# Substitutions in a minibinder against a Pseudomonas regulator

A tyrosine stood out on one helix of the target, a putative transcriptional regulator from Pseudomonas. Arginine and lysine side chains flanked its ring, and a small nonpolar patch lay nearby. A helical minibinder of 93 residues was modelled against this surface.

Target sequence: MSNIRQIEAASASQFDPANTIIRFPEVEAITGLARATVYKRLKDDPTFPRPVSLSNSKSRGSPVGFVLAEVQGWVRQRIALRKVA

Starting binder sequence: DPGLTDEQRFARVMRRADAADDVMVYAMRQPNPNDELIRDLIEATARHLASMAEAGLAGGNPSKMPFAPPEQRRQVLRDGEAAVRVVDRLAAQ

Computed backbone of the complex, before any changes:
């Protein structure tokens, strides 16, 4: 099931972006970045949102996600840079 | 693998690609990250995305594989399988 339905169905009463977790496909859709570029931002850009763990396991490949508000905030910061750059 | 169709090979690549995101984050979080392998995965992922886009396979749908031109199909599989090998090396370190 795609998380796009959750984002599209979100209302102010059901989804608080500060308490909503999204996965990489949603990050790509919201930011407009391709997956390889998301990886590069994670590696090189300390202002890009940091992933959060979705399990107590520390094993390789344990699932991670992003806080929706942080991803949206990063987009707003990119838009603001257009005016000051 | 000689026993798989192009569609089956692409499906396998895309299932492994779903795991790559979490492996990449794990790799980046290590106290002494293997920056060369991380960079290799970034580059392999970019190459695979580009070949998928050229072949009309950007959505990752294996059922579209038979409709892509043969040379483009081969390139998508080559790039995807190369990216999977880098994921596997990161997961094994």
């Amino acid at each position: 099931m795609s998380n796009i339905r959750q984002i599209e169905a979100a209302s102010a009463s059901q989804f608080d972006p500060a308490n909503t977790i999204i996965r990489f496909p949603e990050v790509e859709a919201i930011t407009g970045l391709a997956r390889a570029t998301v990886y590069k931002r994670l590696k090189d850009d300390p202002t890009f949102p940091r992933p959060v763990s979705l399990s107590n396991s520390k094993s390789r490949g344990s699932p991670v996600g992003f806080v929706l508000a942080e991803v949206q905030g990063w987009v707003r910061q990119r838009i603001a840079l257009r005016k000051v750059a | 693998d000689p026993g798989l169709t192009d569609e089956q090979r692409f499906a396998r690549v895309m299932r492994r690609a779903d795991a790559a995101d979490d492996v990449m984050v794990y790799a980046m979080r290590q106290p002494n990250p293997n920056d060369e392998l991380i960079r290799d995965l970034i580059e392999a992922t970019a190459r695979h995305l580009a070949s998928m886009a050229e072949a009309g396979l950007a959505g990752g749908n294996p059922s579209k594989m038979p409709f892509a031109p043969p040379e483009q199909r081969r390139q998508v599989l080559r790039d995807g399988e190369a990216a999977v090998r880098v994921v596997d090396r990161l997961a094994a370190q």

All structures and changes in binding described here were computed, and none was measured in a laboratory.

In the starting model, binder helix 1 placed D21, M24 and M28 against that tyrosine, target Y39, and V25 against target F24, P51 and V64. Helix 2 ran along the target from R35 to K43, and the end of helix 4 met target R60. Each step altered the best design so far, called the working design, and was compared with it. Substituted residues always belong to the binder.

## Step 1: V23->G/V25->A

Built into the working design, V23->G/V25->A greatly loosened predicted binding. In helix 1, V23 had only grazed target G61, whereas V25 had rested on target F24, P51 and V64. The variant could not be placed reliably on the target. Alanine may have underfilled the nonpolar patch, and glycine may have destabilized the helix.

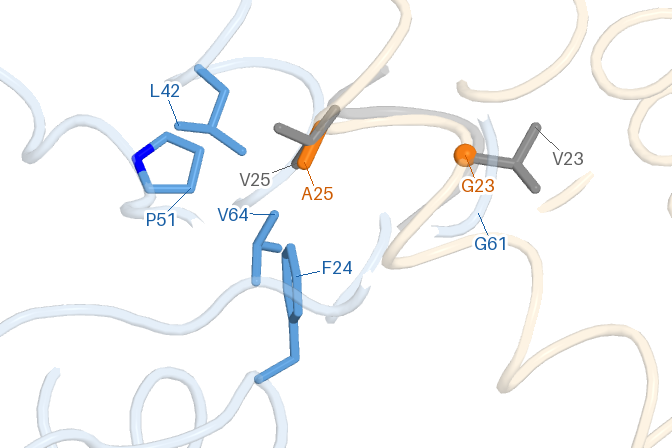
V25->A and V23->G near target F24, P51, G61 and V64, with old side chains gray, new ones orange and target residues blue. The close-ups each come from a single predicted structure, whose polar contacts are dashed; the text follows the consensus of the predictions, so the two can differ.

## Step 2: V25->I/A92->Q

With V25->I/A92->Q, computed affinity worsened. I25 met the same target residues as valine, while Q92 in helix 4 lost the backbone hydrogen bond to target R60 and merely brushed it. Either that loss or a poorer fit of the larger isoleucine could account for the decline.

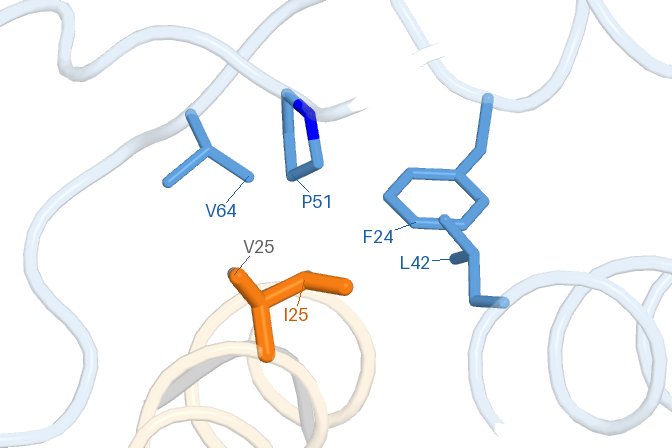
V25->I beside target F24, L42, P51 and V64.

## Step 3: I42->V/L49->G

I42->V/L49->G was predicted to be a wash. In helix 2, I42 had lain against target Y39, K40 and K43, but valine reached only K40. Glycine gave up the contact of L49 with target R35. The full bulk of these side chains appeared dispensable, though the working design stayed unchanged.

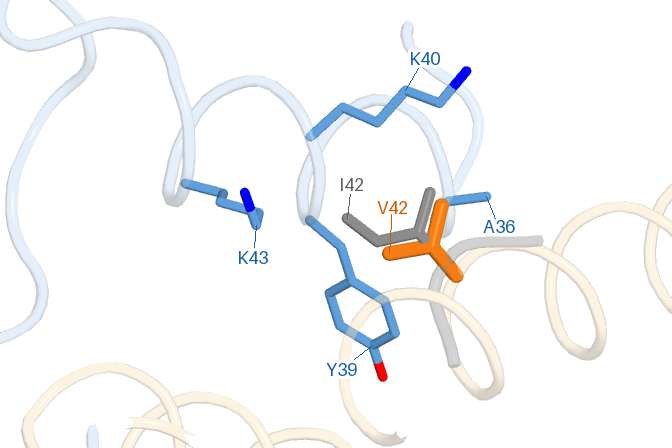
I42->V beside target A36, Y39, K40 and K43.

## Step 4: I38->W/A91->Y

The I38->W/A91->Y variant was expected to bind far less tightly than the working design. I38 in helix 2 had leaned on target K43, and A91 in helix 4 had made a backbone hydrogen bond to target R60. No dependable complex emerged, so crowding by either new ring remained only a possible explanation.

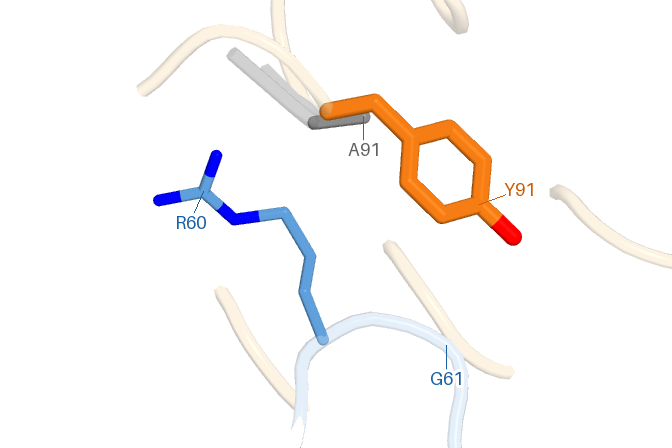
A91->Y near target R60 and G61.

## Step 5: D6->E/I42->R

Given D6->E/I42->R, modelled binding dropped sharply. D6 in helix 1 had made no lasting target contact, while I42 had sat against target Y39, K40 and K43. Arginine beside those lysines plausibly caused repulsion, but the binder's placement became uncertain and an effect of E6 could not be excluded.

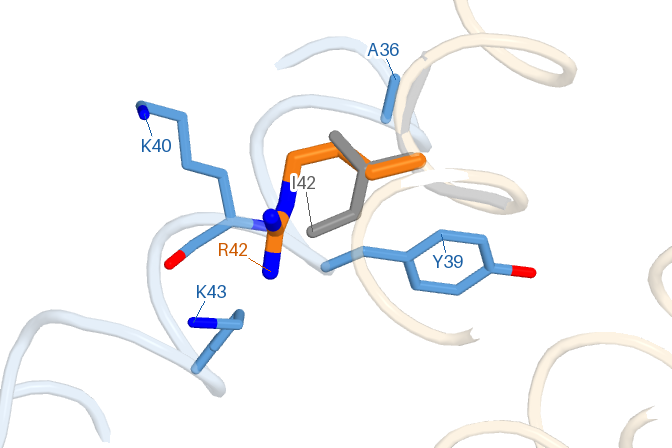
I42->R laid onto the earlier design's pose, near target Y39, K40 and K43.

## Step 6: R29->K/L49->Y

Introducing R29->K/L49->Y loosened predicted binding. R29 in helix 1 had donated a hydrogen bond to the backbone of target P51, and the shorter lysine found no steady partner. Y49 lay against target R35 as leucine had. The missing hydrogen bond offered a simple explanation, although tyrosine's bulk may also have mattered.

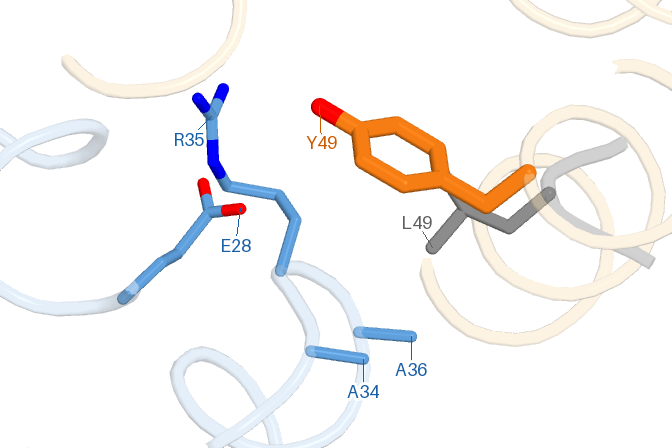
L49->Y near target E28, A34, R35 and A36.

## Step 7: D21->Y/M24->A

Computed affinity worsened greatly with D21->Y/M24->A. D21 had touched target F24, formed a salt bridge with target R35 and hydrogen-bonded to target Y39, which M24 also covered. The pair removed both a complementary charge and nonpolar cover for the ring, perhaps explaining why no convincing bound arrangement was found.

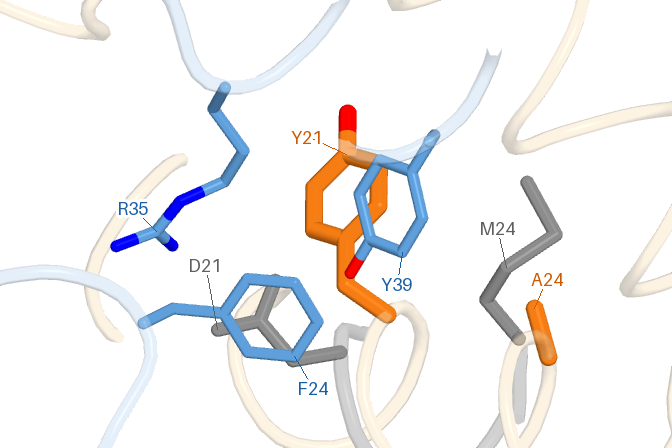
D21->Y and M24->A beside target F24, R35 and Y39.

## Step 8: V23->M/V25->L

V23->M/V25->L was a large predicted setback. The light touch of V23 on target G61 and the seat of V25 on the nonpolar patch gave way to an unresolved binding mode. Alanine, isoleucine and leucine at binder position 25 had all accompanied losses, suggesting a space suited to valine, though none was tested alone.

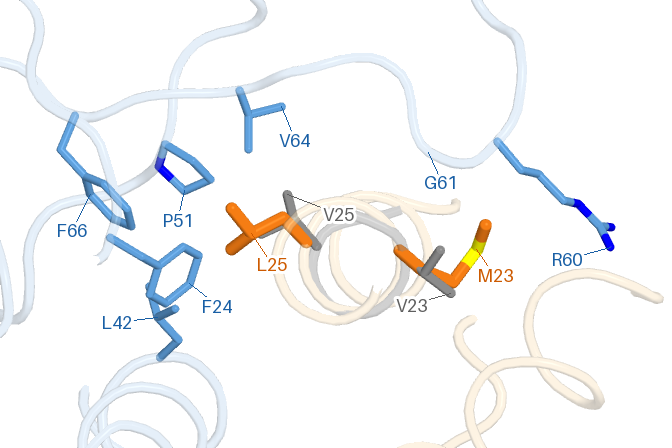
V25->L and V23->M near target F24, P51, G61 and V64.

## Step 9: A17->L/D35->E

The A17->L/D35->E variant was expected to bind more tightly, and it became the working design. Binder D35 in helix 2 had scarcely reached target K43, whereas glutamate, longer by a methylene group, formed a salt bridge with it. In helix 1, L17 lost alanine's faint contact with target R35. The new bridge seemed the likelier source of the gain, although both substitutions were carried forward.

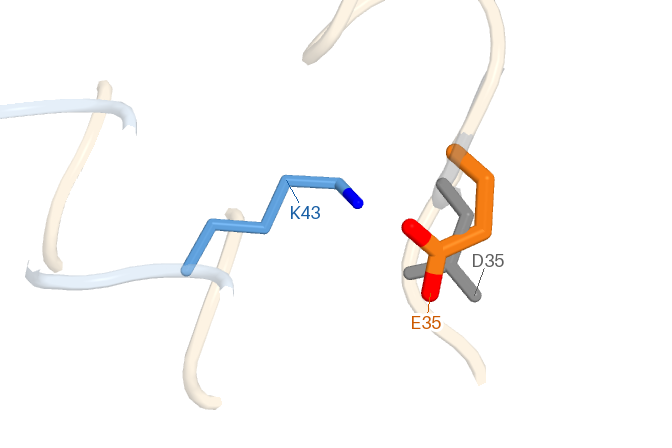
D35->E beside target K43.

## Step 10: E35->D/A46->P

Modelled binding fell with E35->D/A46->P. Returning to aspartate broke the bridge to target K43. In helix 2, P46 pressed on target A36, which alanine had only skimmed, while binder T45 lost its contact there. The result fitted a benefit from glutamate's reach, but proline could also have distorted the helix.

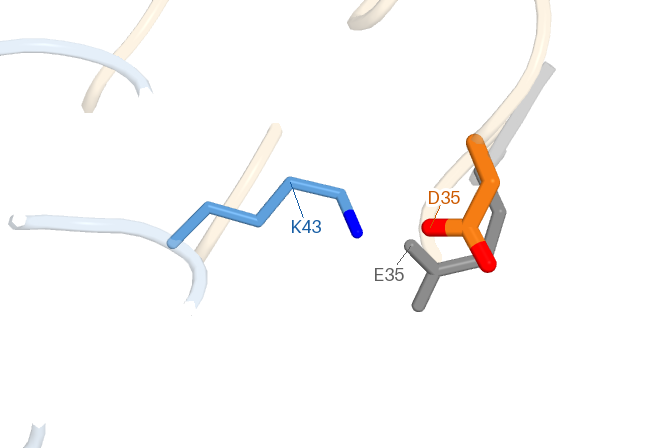
E35->D beside target K43.

## Step 11: M24->L/I42->E

Placed in the working design, M24->L/I42->E severely weakened predicted binding. Both original residues had rested on target Y39, and the variant yielded no trustworthy complex. Since either charge at binder position 42 had accompanied a large loss while valine was tolerated, nonpolar character probably mattered more there than the charge of nearby target lysines. Branched L24 may also have fitted poorly.

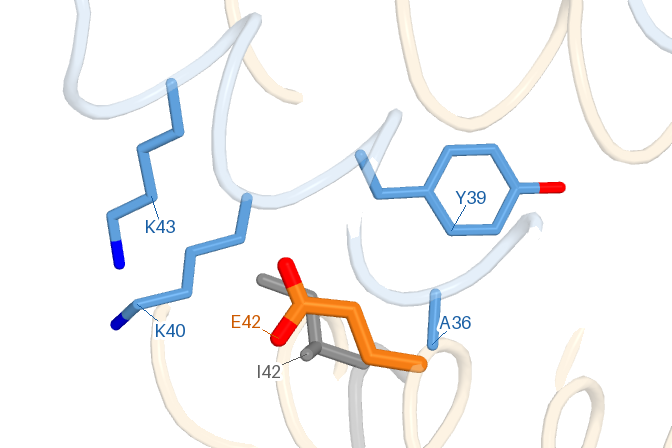
I42->E near target A36, Y39, K40 and K43.

## Step 12: S51->D/Q75->R

With S51->D/Q75->R, computed affinity was maintained. Neither position 51 in helix 2 nor position 75 in helix 4 engaged the target consistently, before or after, which probably explained why new charges were tolerated. The pair was not kept.

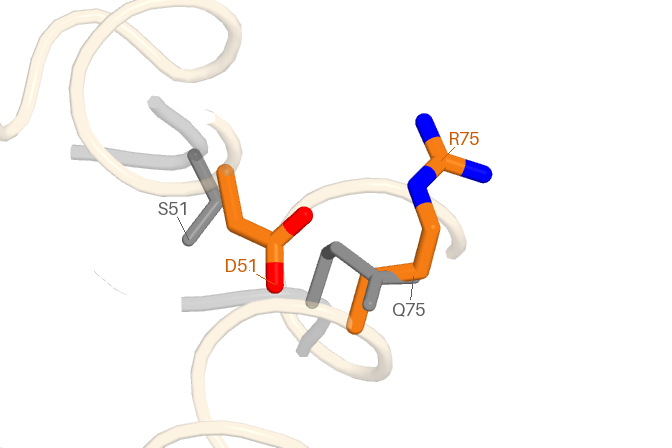
S51->D and Q75->R, with no target residue close enough to be drawn.

## Step 13: D21->Y/T45->Y

D21->Y/T45->Y was predicted to be a major setback. It removed the carboxylate that had engaged target R35 and Y39, and put a large ring where T45 in helix 2 had fitted against target R35, A36 and Y39. Lost polar bonds and crowding were both plausible, but the model was too uncertain to show new contacts.

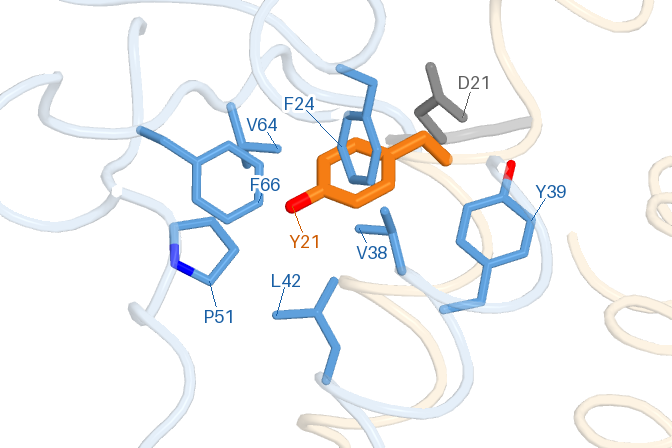
D21->Y laid onto the earlier design's pose, near target F24, Y39, L42 and V64.

## Step 14: E35->R/L77->R

The E35->R/L77->R variant was expected to bind much more weakly. Binder R35 put a positive charge where glutamate had paired with target K43, inviting repulsion. L77 in helix 4 had no regular target partner, so arginine there might instead have disturbed the binder's fold. No reliable placement was available to distinguish these ideas.

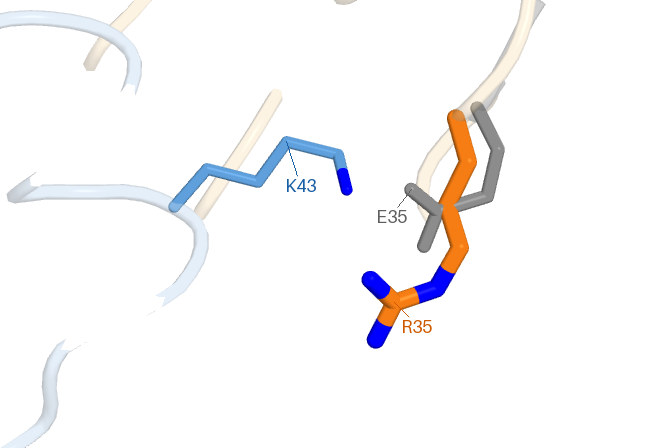
E35->R laid onto the earlier design's pose, beside target K43.

## Step 15: L49->W/A91->H

Given L49->W/A91->H, predicted binding dropped steeply. W49 lost leucine's packing against target R35 and only grazed target A34. H91 retained the backbone hydrogen bond to target R60 and added packing there. An oversized tryptophan was a reasonable suspect, but the contacts did not explain so large a loss.

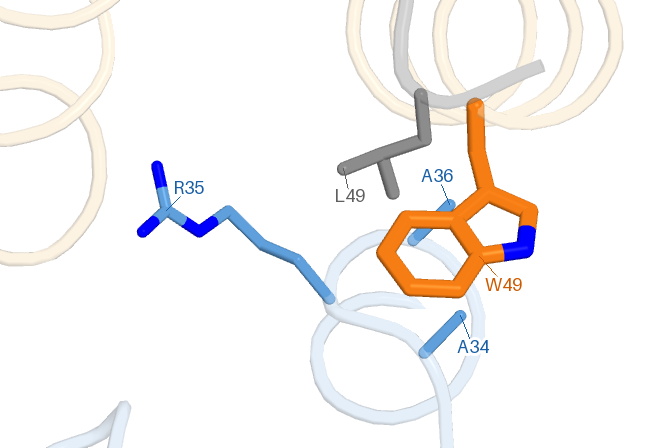
L49->W near target A34, R35 and A36.

## Step 16: Y26->D/L49->D

Introducing Y26->D/L49->D greatly tightened predicted binding, and both substitutions entered the working design. In helix 1, Y26 had lain against target S59 and R60, whereas D26 formed a salt bridge with R60 while still packing against it. D49 exchanged leucine's contact with target R35 for packing on target A34 and a hydrogen bond to the backbone of target A36.

Short acidic side chains apparently suited the basic loop and the start of the target helix, where backbone amides can donate hydrogen bonds. Their separate contributions were unknown. The gain came even though binder E35 lost its bridge to target K43, and binder D21 stopped packing on target R35 and approached the like-charged target E28.

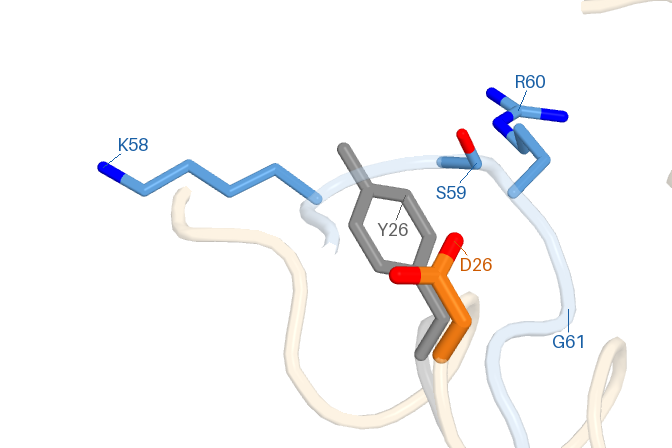
Y26->D near target K58, S59, R60 and G61.

## Step 17: D21->R/D22->Y

Computed affinity worsened with D21->R/D22->Y. R21 paired with target E28 but gave up aspartate's bonds to target R35 and Y39. Next along helix 1, Y22 lost the salt bridge to target R23 and the hydrogen bond to the backbone of target V64.

Elsewhere, target R35 traded its bridge with binder D18 for bonds to binder H48 and D49. Binder E35 regained target K43, while binder L41 left target Y39 and binder D49 left target A34. The new interactions apparently did not repay those lost.

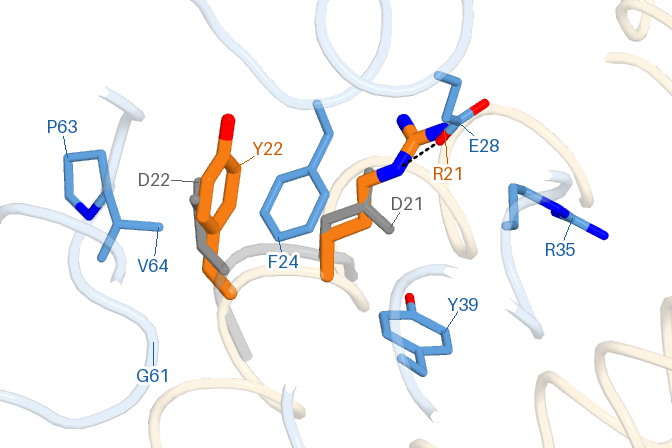
D22->Y and D21->R near target E28, R35, Y39, P63 and V64.

## Step 18: D22->Y/M28->F

D22->Y/M28->F was a severe predicted setback. Y22 kept only target G61 from aspartate's network. In the same helix, F28 touched target L42 and K43 but lost methionine's contact with target Y39, and binder R29 released the backbone of target P51. The rigid rings may have kept helix 1 from seating closely.

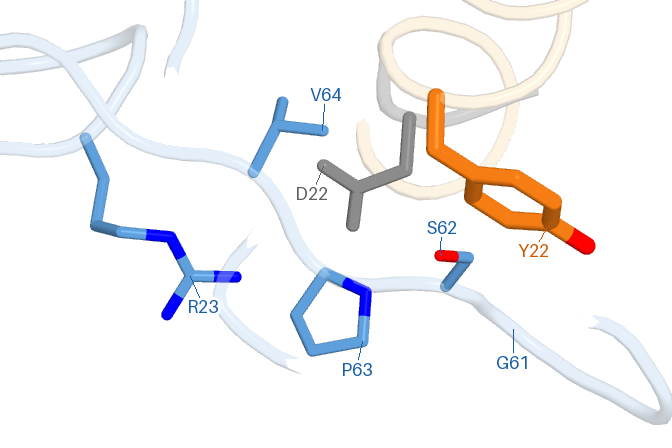
D22->Y near target R23, G61, S62, P63 and V64.

## Step 19: L17->Q/A91->Q

The L17->Q/A91->Q variant was expected to bind about as well as the working design, and it was not kept. L17 had been brushing target R35 and Y39, whereas Q17 packed against and hydrogen-bonded to that arginine. However, Q91 lost the backbone hydrogen bond to target R60, and binder L41 left target Y39. Gains and losses may have cancelled.

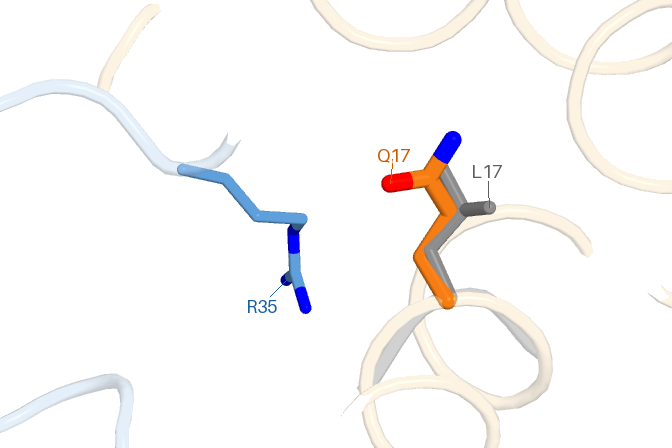
L17->Q beside target R35.

## The final design: A17->L/Y26->D/D35->E/L49->D

The best design overall came from step 16 and included the substitutions of step 9. Its predicted binding was far better than that of the start, and its interface was modelled with confidence.

Final binder sequence: DPGLTDEQRFARVMRRLDAADDVMVDAMRQPNPNEELIRDLIEATARHDASMAEAGLAGGNPSKMPFAPPEQRRQVLRDGEAAVRVVDRLAAQ

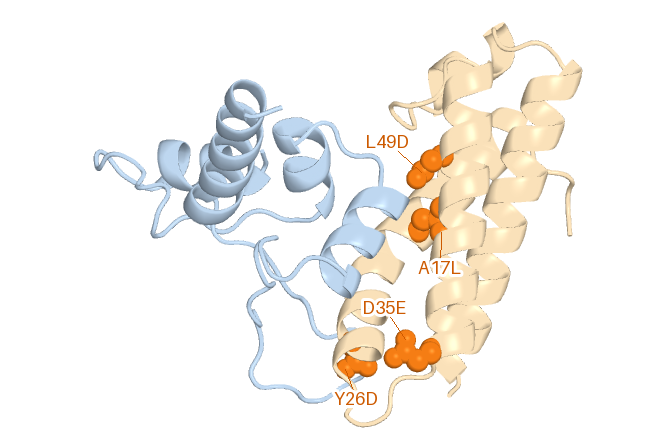
The whole final complex, with the target pale blue, the binder pale orange and side chains that differ from the start as orange spheres.

## What this target wanted from a binder

The predictions favored acidic side chains around a closely fitted nonpolar center, although paired substitutions left each position's role an inference. Binder D18 and D21 paired with target R35, binder D22 with target R23, and binder D26 with target R60. Binder D22, R29 and D49 also hydrogen-bonded to the target backbone. Glutamate was favored at binder position 35, though its salt bridge was absent from the final model.

At the center, the predictions favored binder V25 on target F24, P51 and V64. Around target Y39, they favored flexible methionines at binder positions 24 and 28, isoleucine or valine at 42, and a compact threonine at 45.

They disfavored variants that replaced binder D21 or D22, put a charge at 42, arginine at 35 or proline at 46, or added large rings at 28, 38, 45, 49 or 91. Even on this basic surface, added negative charge accompanied better predicted binding only where it could reach a specific partner.